# Fitting an antibody to the helices of an HPt domain

A tyrosine stands out from one helix of the target, an HPt domain-containing protein from Pseudomonadota. It shares the site with leucines, small residues, histidines and several charged side chains. The binder is an antibody Fv, numbered sequentially along each chain. All structures here are computed, and every statement about binding comes from a prediction rather than a measurement.

Target: MTHPVLDPRLGVECTYGDPVTWREALDLLYDLLPEYADNLSAALKAGDTVRMHSVAHGLSGASSYCGTVAVHASAKQLEALCLYENASALGEAVNTVLHNIGRLMHLRQSGLPAADGDPIY

Starting design: VH: EVQLVESGGGLVQPGRSLRLSCAASGFSISEYNINWVRQAPGKGLEWVSGIERWNGGTSYADSVQGRFTISRDNGKNSLYLQMNSLRAEDTALYFCAKIGRSKPGSRIFDVWGQGTMVTVSS VL: QSELTQPRSVSGSPGQSVTISCTGSSSNRGEYLPVHWYQQHPGKAPKLLISGWTKRPSGVPDRFSGSKSGNTASLTISGLQAEDEADYYCQSIDFKRNTNVFGTGTDVTVL

Predicted starting complex, target first:
Amino acid sequence: MTHPVLDPRLGVECTYGDPVTWREALDLLYDLLPEYADNLSAALKAGDTVRMHSVAHGLSGASSYCGTVAVHASAKQLEALCLYENASALGEAVNTVLHNIGRLMHLRQSGLPAADGDPIY
Amino acid sequence: EVQLVESGGGLVQPGRSLRLSCAASGFSISEYNINWVRQAPGKGLEWVSGIERWNGGTSYADSVQGRFTISRDNGKNSLYLQMNSLRAEDTALYFCAKIGRSKPGSRIFDVWGQGTMVTVSS
Amino acid sequence: QSELTQPRSVSGSPGQSVTISCTGSSSNRGEYLPVHWYQQHPGKAPKLLISGWTKRPSGVPDRFSGSKSGNTASLTISGLQAEDEADYYCQSIDFKRNTNVFGTGTDVTVL
């Protein structure tokens, strides 16, 4: 299933209809994305599933406010898979999160849409 | 009717253990994030622990990390808090509380039990 | 642990207005996160009073209102009545850690 990189209207809805609050939450998420990515990469290399779960839990929460649907969905899936500890499945799930973080970071360089904009895939 | 009923509180000596239960009715606990919140006599509300509905992931306040364990039994529609190495500062009324399902990331405690009192005293 | 700071107590006479502040203590809390308010009478469980800074659930009197300005959420009780004498708590989450946080609590006294 294909998720948008950013759905501005969903993000505004999740911040109770306030576009200013949405944009401020999104900016805070952007500030944290490199740290989340670095921590997930390090946890995967170390085989540290507890750390991997903790980072995915945090990212899932932060992204839930922002309309960053692809990042949120992949973080939730990684969080769930940390219970099953199949190394191949965890590696793929981490790489999916990292890919979606990359898509979201690239979008900022291209220009963020208005709060009433259509979803960006 | 949606309800949460806590039980298992009592008087216990420091260093001992106690297990609290929270029986849910009118909804399935597998579908909601359920948390423990406590309140020491004359003090404010303190979040203690939560369990995620979809993966069973747990989180804890720093004050109880390593001593308390949250769990659930979906077959009995019940939430539990195993409290080990109890201290005087754990004396409190313990509530279980349901986070409502609404917009992604919403954290509204919409249904509360009446609480069960834990007293840790020599 | 993240903090939501409230005044220890406020008081007012019947019919007056009181306002309770709830202020986040760090930028990693995310002042953009919804703040909810709970009322707790002595010996009772907390009850949801305001969600999402401003929304009143069905059954909550319209003399209760919520607002926000920057990193501060506020609960205002207008037309103060004797039954409003209770403790009031704000609540939100720690943005980075995804954990729940209650405010320090405010005792409202009706004079």
């Amino acid at each position: 299933m294909t998720h948008p990189v950013l759905d501005p209207r969903l993000g505004v809805e999740c911040t109770y209809g306030d576009p200013v609050t949405w944009r401020e939450a999104l900016d805070l998420l952007y500030d944290l994305l490199p740290e989340y990515a670095d921590n997930l990469s390090a946890a995967l290399k170390a085989g540290d599933t507890v750390r991997m779960h903790s980072v995915a839990h945090g990212l899932s929460g932060a992204s839930s406010y922002c309309g960053t649907v692809a990042v949120h969905a992949s973080a939730k899936q990684l969080e769930a898979l940390c219970l099953y500890e199949n190394a191949s499945a965890l590696g793929e799930a981490v790489n999916t999160v990292l890919h979606n973080i990359g898509r979201l970071m690239h979008l900022r360089q291209s220009g963020l849409p208005a709060a009433d904009g259509d979803p960006i895939y | 009717e949606v309800q949460l009923v806590e039980s298992g509180g009592g008087l216990v000596q420091p260093g001992r253990s106690l297990r609290l239960s929270c029986a849910a009715s009118g909804f399935s606990i597998s579908e909601y994030n359920i948390n423990w919140v406590r309140q020491a006599p004359g003090k404010g509300l303190e979040w203690v622990s939560g369990i995620e509905r979809w993966n069973g992931g747990t989180s804890y306040a720093d004050s109880v990390q390593g001593r308390f364990t949250i769990s659930r039994d979906n077959g009995k529609n019940s939430l539990y808090l195993q409290m080990n190495s109890l201290r005087a500062e754990d004396t409190a009324l313990y509530f279980c509380a349901k986070i409502g399902r609404s917009k992604p990331g919403s954290r509204i405690f919409d249904v509360w039990g009446q609480g069960t009192m834990v007293t840790v005293s020599s | 642990q993240s903090e939501l700071t409230q005044p220890r107590s406020v008081s007012g006479s019947p019919g007056q207005s009181v306002t309770i502040s709830c202020t986040g203590s760090s930028s990693n809390r995310g002042e953009y996160l919804p703040v909810h308010w709970y009322q707790q009478h002595p010996g009772k469980a907390p009850k949801l009073l305001i969600s999402g800074w401003t929304k009143r659930p069905s059954g909550v009197p319209d003399r209760f209102s919520g607002s926000k300005s920057g990193n501060t959420a506020s609960l205002t009780i207008s037309g103060l009545q004797a039954e409003d004498e209770a403790d009031y708590y704000c609540q939100s989450i720690d943005f980075k850690r995804n954990t729940n946080v209650f405010g320090t609590g405010t005792d409202v006294t009706v004079l």

Each mutant is made from, and compared with, the working design, which is the best one so far.

## 1. Light F95→V

Light F95, in CDR-L3, rests against target L28, L32, A62 and the tyrosine, Y65. What happens when it becomes valine?

Predicted binding is greatly reduced, and the starting design stays. The model cannot place the mutant with confidence. A short, branched side chain probably fits this hydrophobic patch less well than a flat ring.

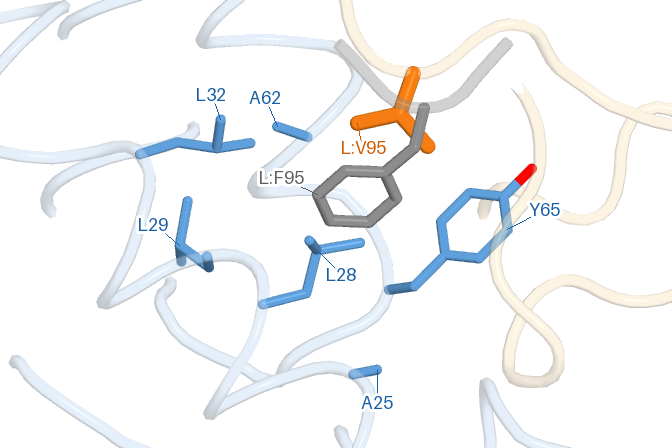
Light F95→V, with the old side chain in gray, the new one in orange and target residues, including L28, L32, A62 and Y65, in blue. The close-ups each come from a single predicted structure, whose polar contacts are dashed; only those that persist from model to model count as bonds in the text.

## 2. Heavy I108→E

Heavy I108, in CDR-H3, only grazes target Y16, a loop residue. How does glutamate fare there?

It ranks better, and this mutant becomes the working design. The glutamate also just brushes Y16. Elsewhere, heavy N55 gains a hydrogen bond to target E79 and light F95 reaches target L29, while contacts with target E13 and T21 are lost. Any benefit seems indirect, since the local contacts do not explain it.

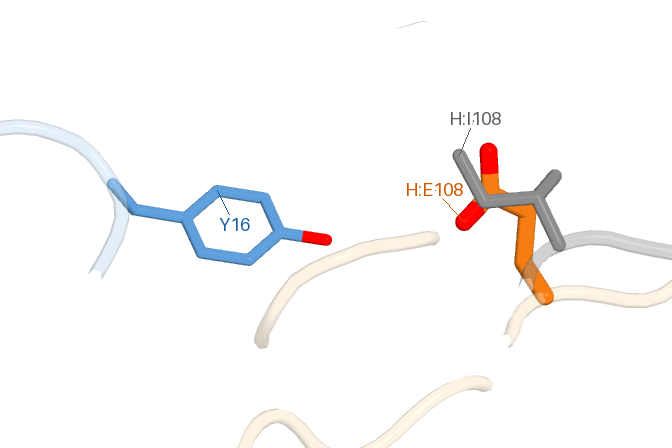
Heavy I108→E beside target Y16.

## 3. Light I93→L and F95→I

Light I93 lies against target Y65, and light F95 now covers target L28, L29, L32 and A62. What if they become leucine and isoleucine, respectively?

The mutant ranks far worse and is set aside, with no reliable bound structure. Both positions remain hydrophobic, which suggests that shape matters too, although neither substitution can be blamed alone.

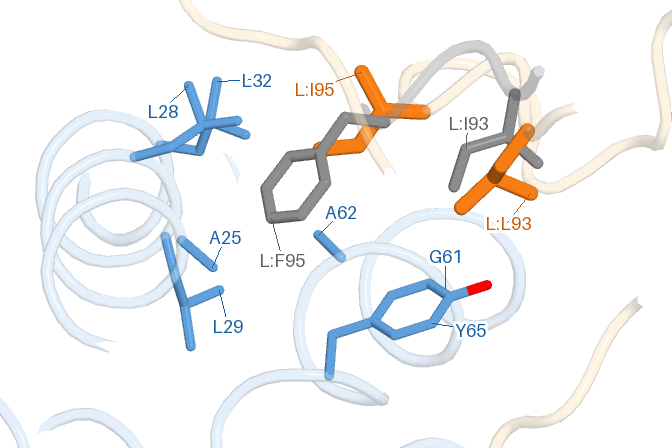
Light I93→L and F95→I with target L28, L29, L32, A62 and Y65.

## 4. Heavy N55→E and light F95→A

Heavy N55, in CDR-H2, hydrogen-bonds to target E79 and the backbone of K76, and touches A80. Light F95 occupies the leucine patch. What comes of putting glutamate at the first and alanine at the second?

The pair is predicted to be deleterious and is not kept. Heavy E55 holds no lasting contact, and light A95 scarcely reaches target G58. Heavy E52 gains a salt bridge to target K76, but losses at either substituted position could outweigh it. The drop is milder than with valine at light 95, so side-chain size is unlikely to be the whole explanation.

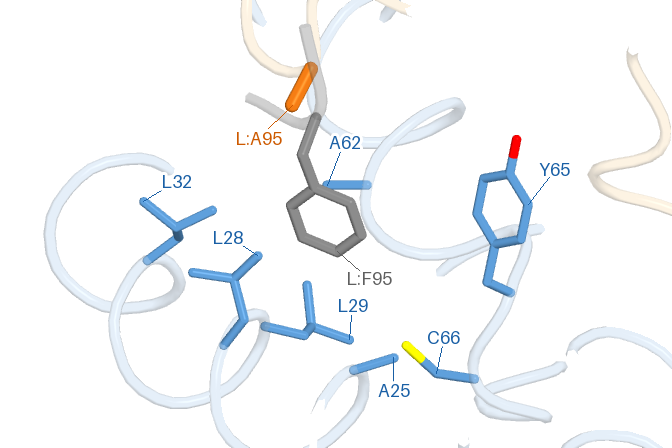
Light F95→A with target L28, L29, L32, A62 and Y65.

## 5. Light Y32→D

How does the design respond to aspartate in place of light Y32, a CDR-L1 residue lying along target E24 and L28?

By the model, it is much less likely to bind, so the tyrosine stays. No dependable placement emerges. Plausibly, aspartate both removes the ring's contact with L28 and brings a negative charge toward the acidic E24.

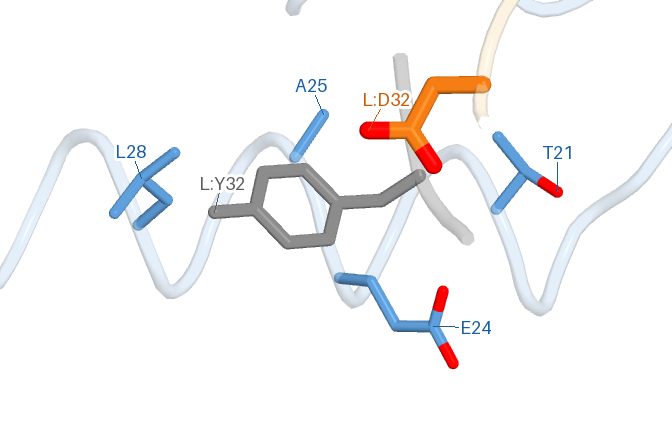
Light Y32→D near target T21, E24, A25 and L28.

## 6. Heavy R107→L and light N98→D

Heavy R107 leans on target Y65. Light N98 hydrogen-bonds with target H57 through backbone and side chain, and sits close against target G58 and G61. What do leucine at heavy 107 and aspartate at light 98 do?

They sharply reduce predicted binding and are discarded. The complex is too uncertain to read contacts from. Aspartate lacks asparagine's side-chain hydrogen-bond donor and would press a charge against the helix, which may be costly, but the arginine substitution could contribute too.

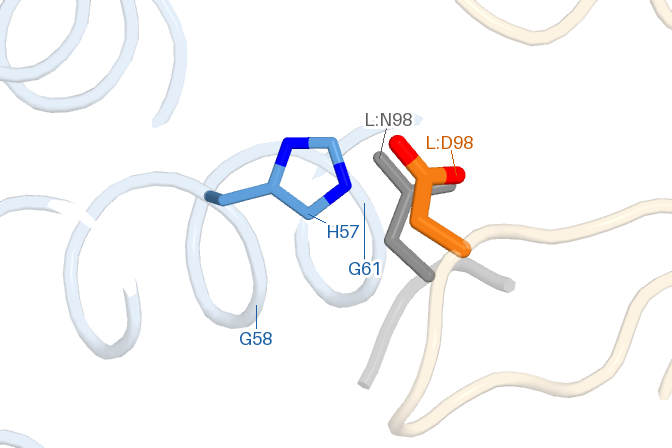
Light N98→D with target H57, G58 and G61.

## 7. Light Y32→R and P34→M

Light Y32 contacts target E24 and L28, while light P34 nestles against target Y16 and Y65. Suppose they become arginine and methionine: how does the mutant rank?

Far worse, leaving the working design unchanged. The model finds no convincing arrangement, even though arginine could in principle pair with E24. Losing the aromatic ring, losing proline's restraint on the loop, or both may be responsible.

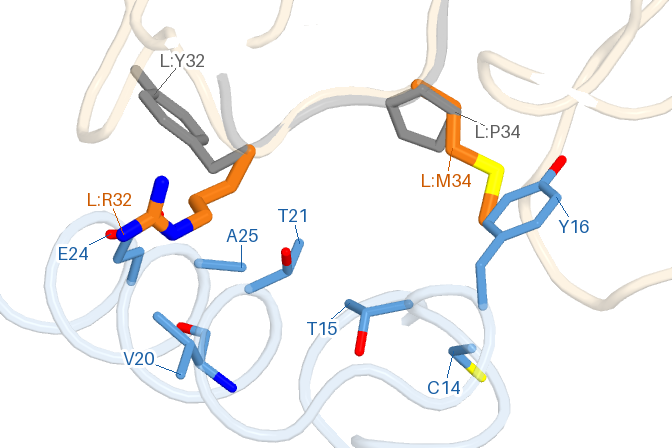
Light Y32→R and P34→M laid onto the earlier design's pose, near target Y16, T21, E24 and A25.

## 8. Heavy E108→I and light R97→G

Heavy E108 skims target Y16, and light R97 skims target H57 and G58. What follows from restoring isoleucine at the first and placing glycine at the second?

The combination is predicted to be strongly deleterious and is dropped. It yields no trustworthy complex. The starting design also has heavy I108 and does form a modelled interface, so suspicion falls on the glycine, which might loosen CDR-L3 between light F95 and N98.

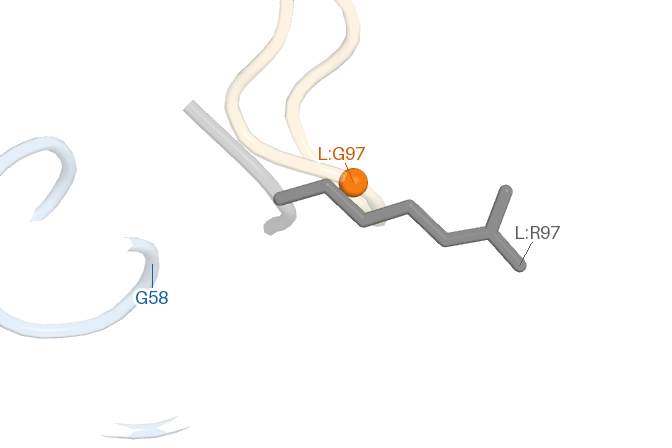
Light R97→G laid onto the earlier design's pose, beside target G58.

## 9. Heavy T58→Q and K103→L

Heavy T58 makes a glancing contact with target H53, and heavy K103 lies against target Y16. How do glutamine and leucine, respectively, compare?

Predicted binding falls steeply, and neither is carried forward. The mutant's position on the target is unresolved. The lysine contacts target E13 in the starting design, so a positive charge may be useful there, but the two effects cannot be separated.

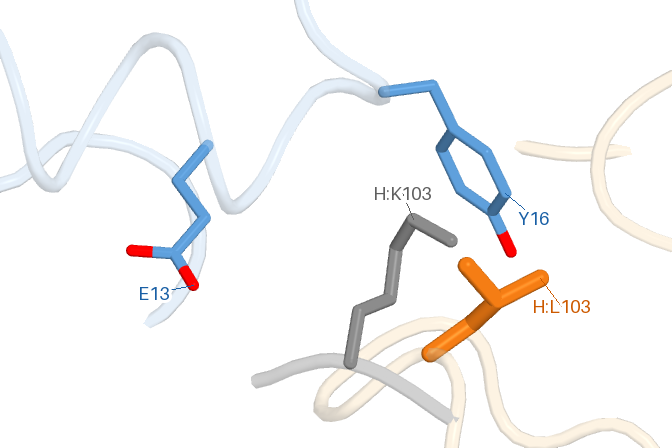
Heavy K103→L laid onto the earlier design's pose, with target E13 and Y16.

## 10. Heavy W54→D and N55→L

Heavy W54 rests on target K76, and heavy N55 hydrogen-bonds to that residue's backbone and to target E79. What is the effect of aspartate at 54 with leucine at 55?

Predicted binding is improved, and both join the working design. Heavy D54 forms a salt bridge with K76, while heavy L55 settles against target K76 and A80. Farther away, heavy K103 gains a salt bridge to target E13. Lysine has a charged tip on a nonpolar stem, and the new pair appears to suit both parts, though the credit cannot be divided.

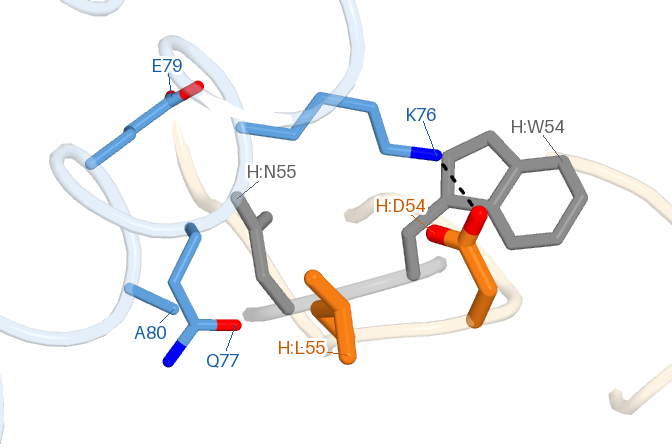
Heavy W54→D and N55→L with target K76, Q77, E79 and A80.

## 11. Heavy R107→I

Heavy R107 now has only faint contacts with target Y16, G61, S64 and Y65. What does isoleucine change?

The mutant ranks worse and is not adopted. Isoleucine makes no consistent contact with the target. Light F95 also loses target Y65, and heavy S59 loses target H57, so the branched side chain may disturb how the neighbouring loops sit.

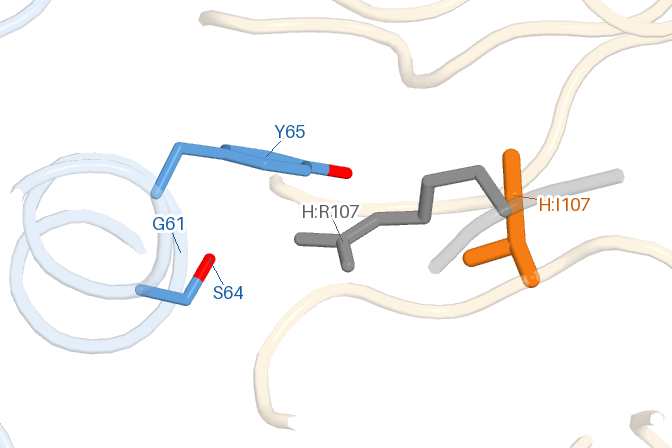
Heavy R107→I near target G61, S64 and Y65.

## 12. Light F95→W

Light F95 touches target L28, L32, A62 and Y65 in the working design. How does tryptophan's larger ring system do?

The model makes this mutant less likely to bind, and phenylalanine remains. Tryptophan keeps L28, L32 and A62 but loses Y65. Light K96 gives up its contacts with target L32 and Y36, and the loop's hydrogen bonds to target H57 rearrange. The extra bulk probably nudges CDR-L3 out of position.

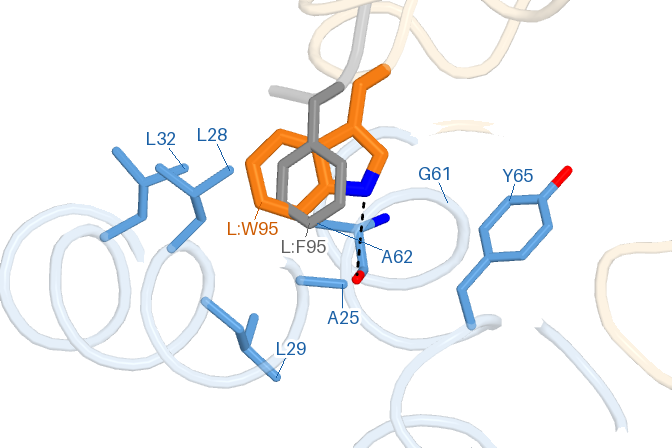
Light F95→W among target L28, L32, A62 and Y65.

## 13. Heavy R107→S and light E31→R

Heavy R107 brushes target Y16, G61, S64 and Y65, whereas light E31 has no stable contact. What happens with serine at heavy 107 and arginine at light 31?

The mutant ranks far better and becomes the working design. The new residues hardly meet the target: the serine grazes Y16 and Y65, and the arginine grazes L28. Elsewhere, light K68 gains a salt bridge to target E24, light K55 meets target Y16 and light F95 regains target L29.

Light E31 sits near target E24 in the starting design, so reversing its charge may suit that acidic surface. Serine may also give CDR-H3 room that isoleucine does not. Neither substitution is tested alone.

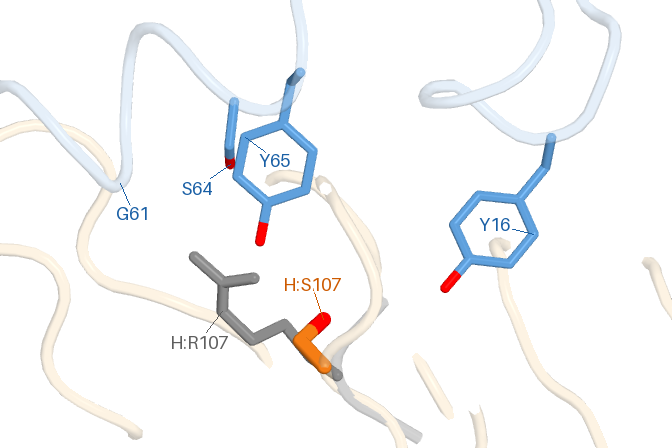
Heavy R107→S with target Y16, G61, S64 and Y65.

## 14. Light G30→M

Light G30, in CDR-L1, makes no persistent contact with the target. What does methionine do in its place?

It is predicted to be highly deleterious, so glycine is retained. Methionine finds no lasting contact either, yet the interface shifts. Light Y32 and L33 gain contacts, while light K68 loses its salt bridge to target E24, and heavy L55 and S59 leave target K76 and H57. Glycine may allow a loop shape that methionine cannot easily adopt.

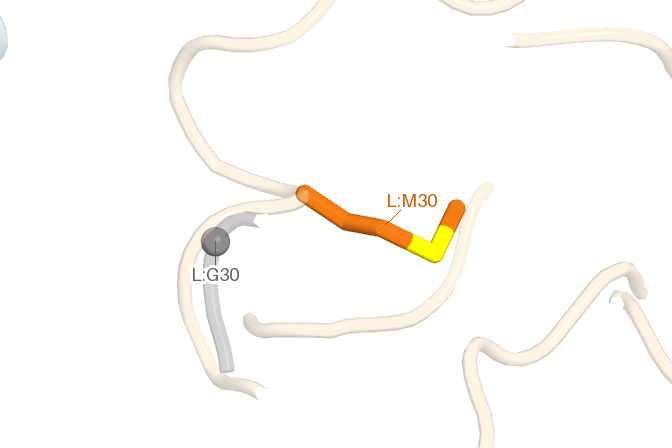
Light G30→M, with the old binder laid onto the new pose and no target residue close enough to be drawn.

## The resulting design

Mutant 13 is the best overall and ranks far better than the start, with a confidently predicted interface. It carries heavy W54→D, N55→L, R107→S and I108→E, plus light E31→R.

Final design: VH: EVQLVESGGGLVQPGRSLRLSCAASGFSISEYNINWVRQAPGKGLEWVSGIERDLGGTSYADSVQGRFTISRDNGKNSLYLQMNSLRAEDTALYFCAKIGRSKPGSSEFDVWGQGTMVTVSS VL: QSELTQPRSVSGSPGQSVTISCTGSSSNRGRYLPVHWYQQHPGKAPKLLISGWTKRPSGVPDRFSGSKSGNTASLTISGLQAEDEADYYCQSIDFKRNTNVFGTGTDVTVL

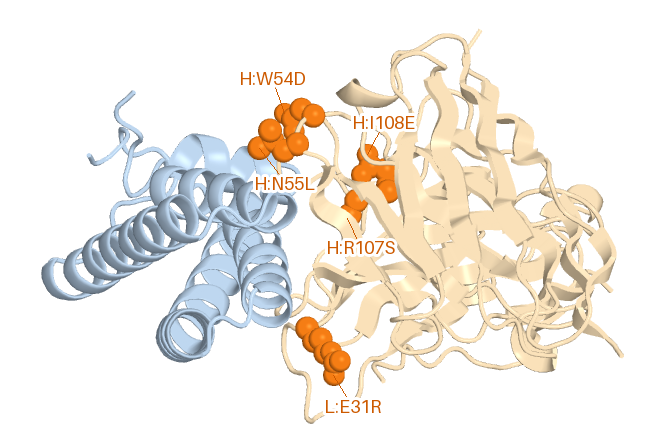
The whole final complex, with the target in pale blue, the binder in pale orange and side chains that differ from the start as orange spheres.

## What does this target want from a binder?

The predictions favor an interface centred on CDR-L3. Phenylalanine at light 95 covers the target's leucine patch and Y65, asparagine at light 98 hydrogen-bonds to target H57, and lysine at light 96 pairs with target E35. Nearby, light P34 meets target Y16 and Y65.

Around this core, the favored design has complementary charges: heavy D54 for target K76, with leucine beside it, heavy K103 for target E13, and light K68 for target E24. Glutamate is favored at heavy 108, where it ends up hydrogen-bonded to target Y16, as is serine at heavy 107 together with arginine at light 31.

The predictions argue against smaller or larger replacements for light F95, aspartate at light 32 and isoleucine at heavy 107. They also favor keeping light G30 and probably light R97, which may shape their loops while making little contact themselves.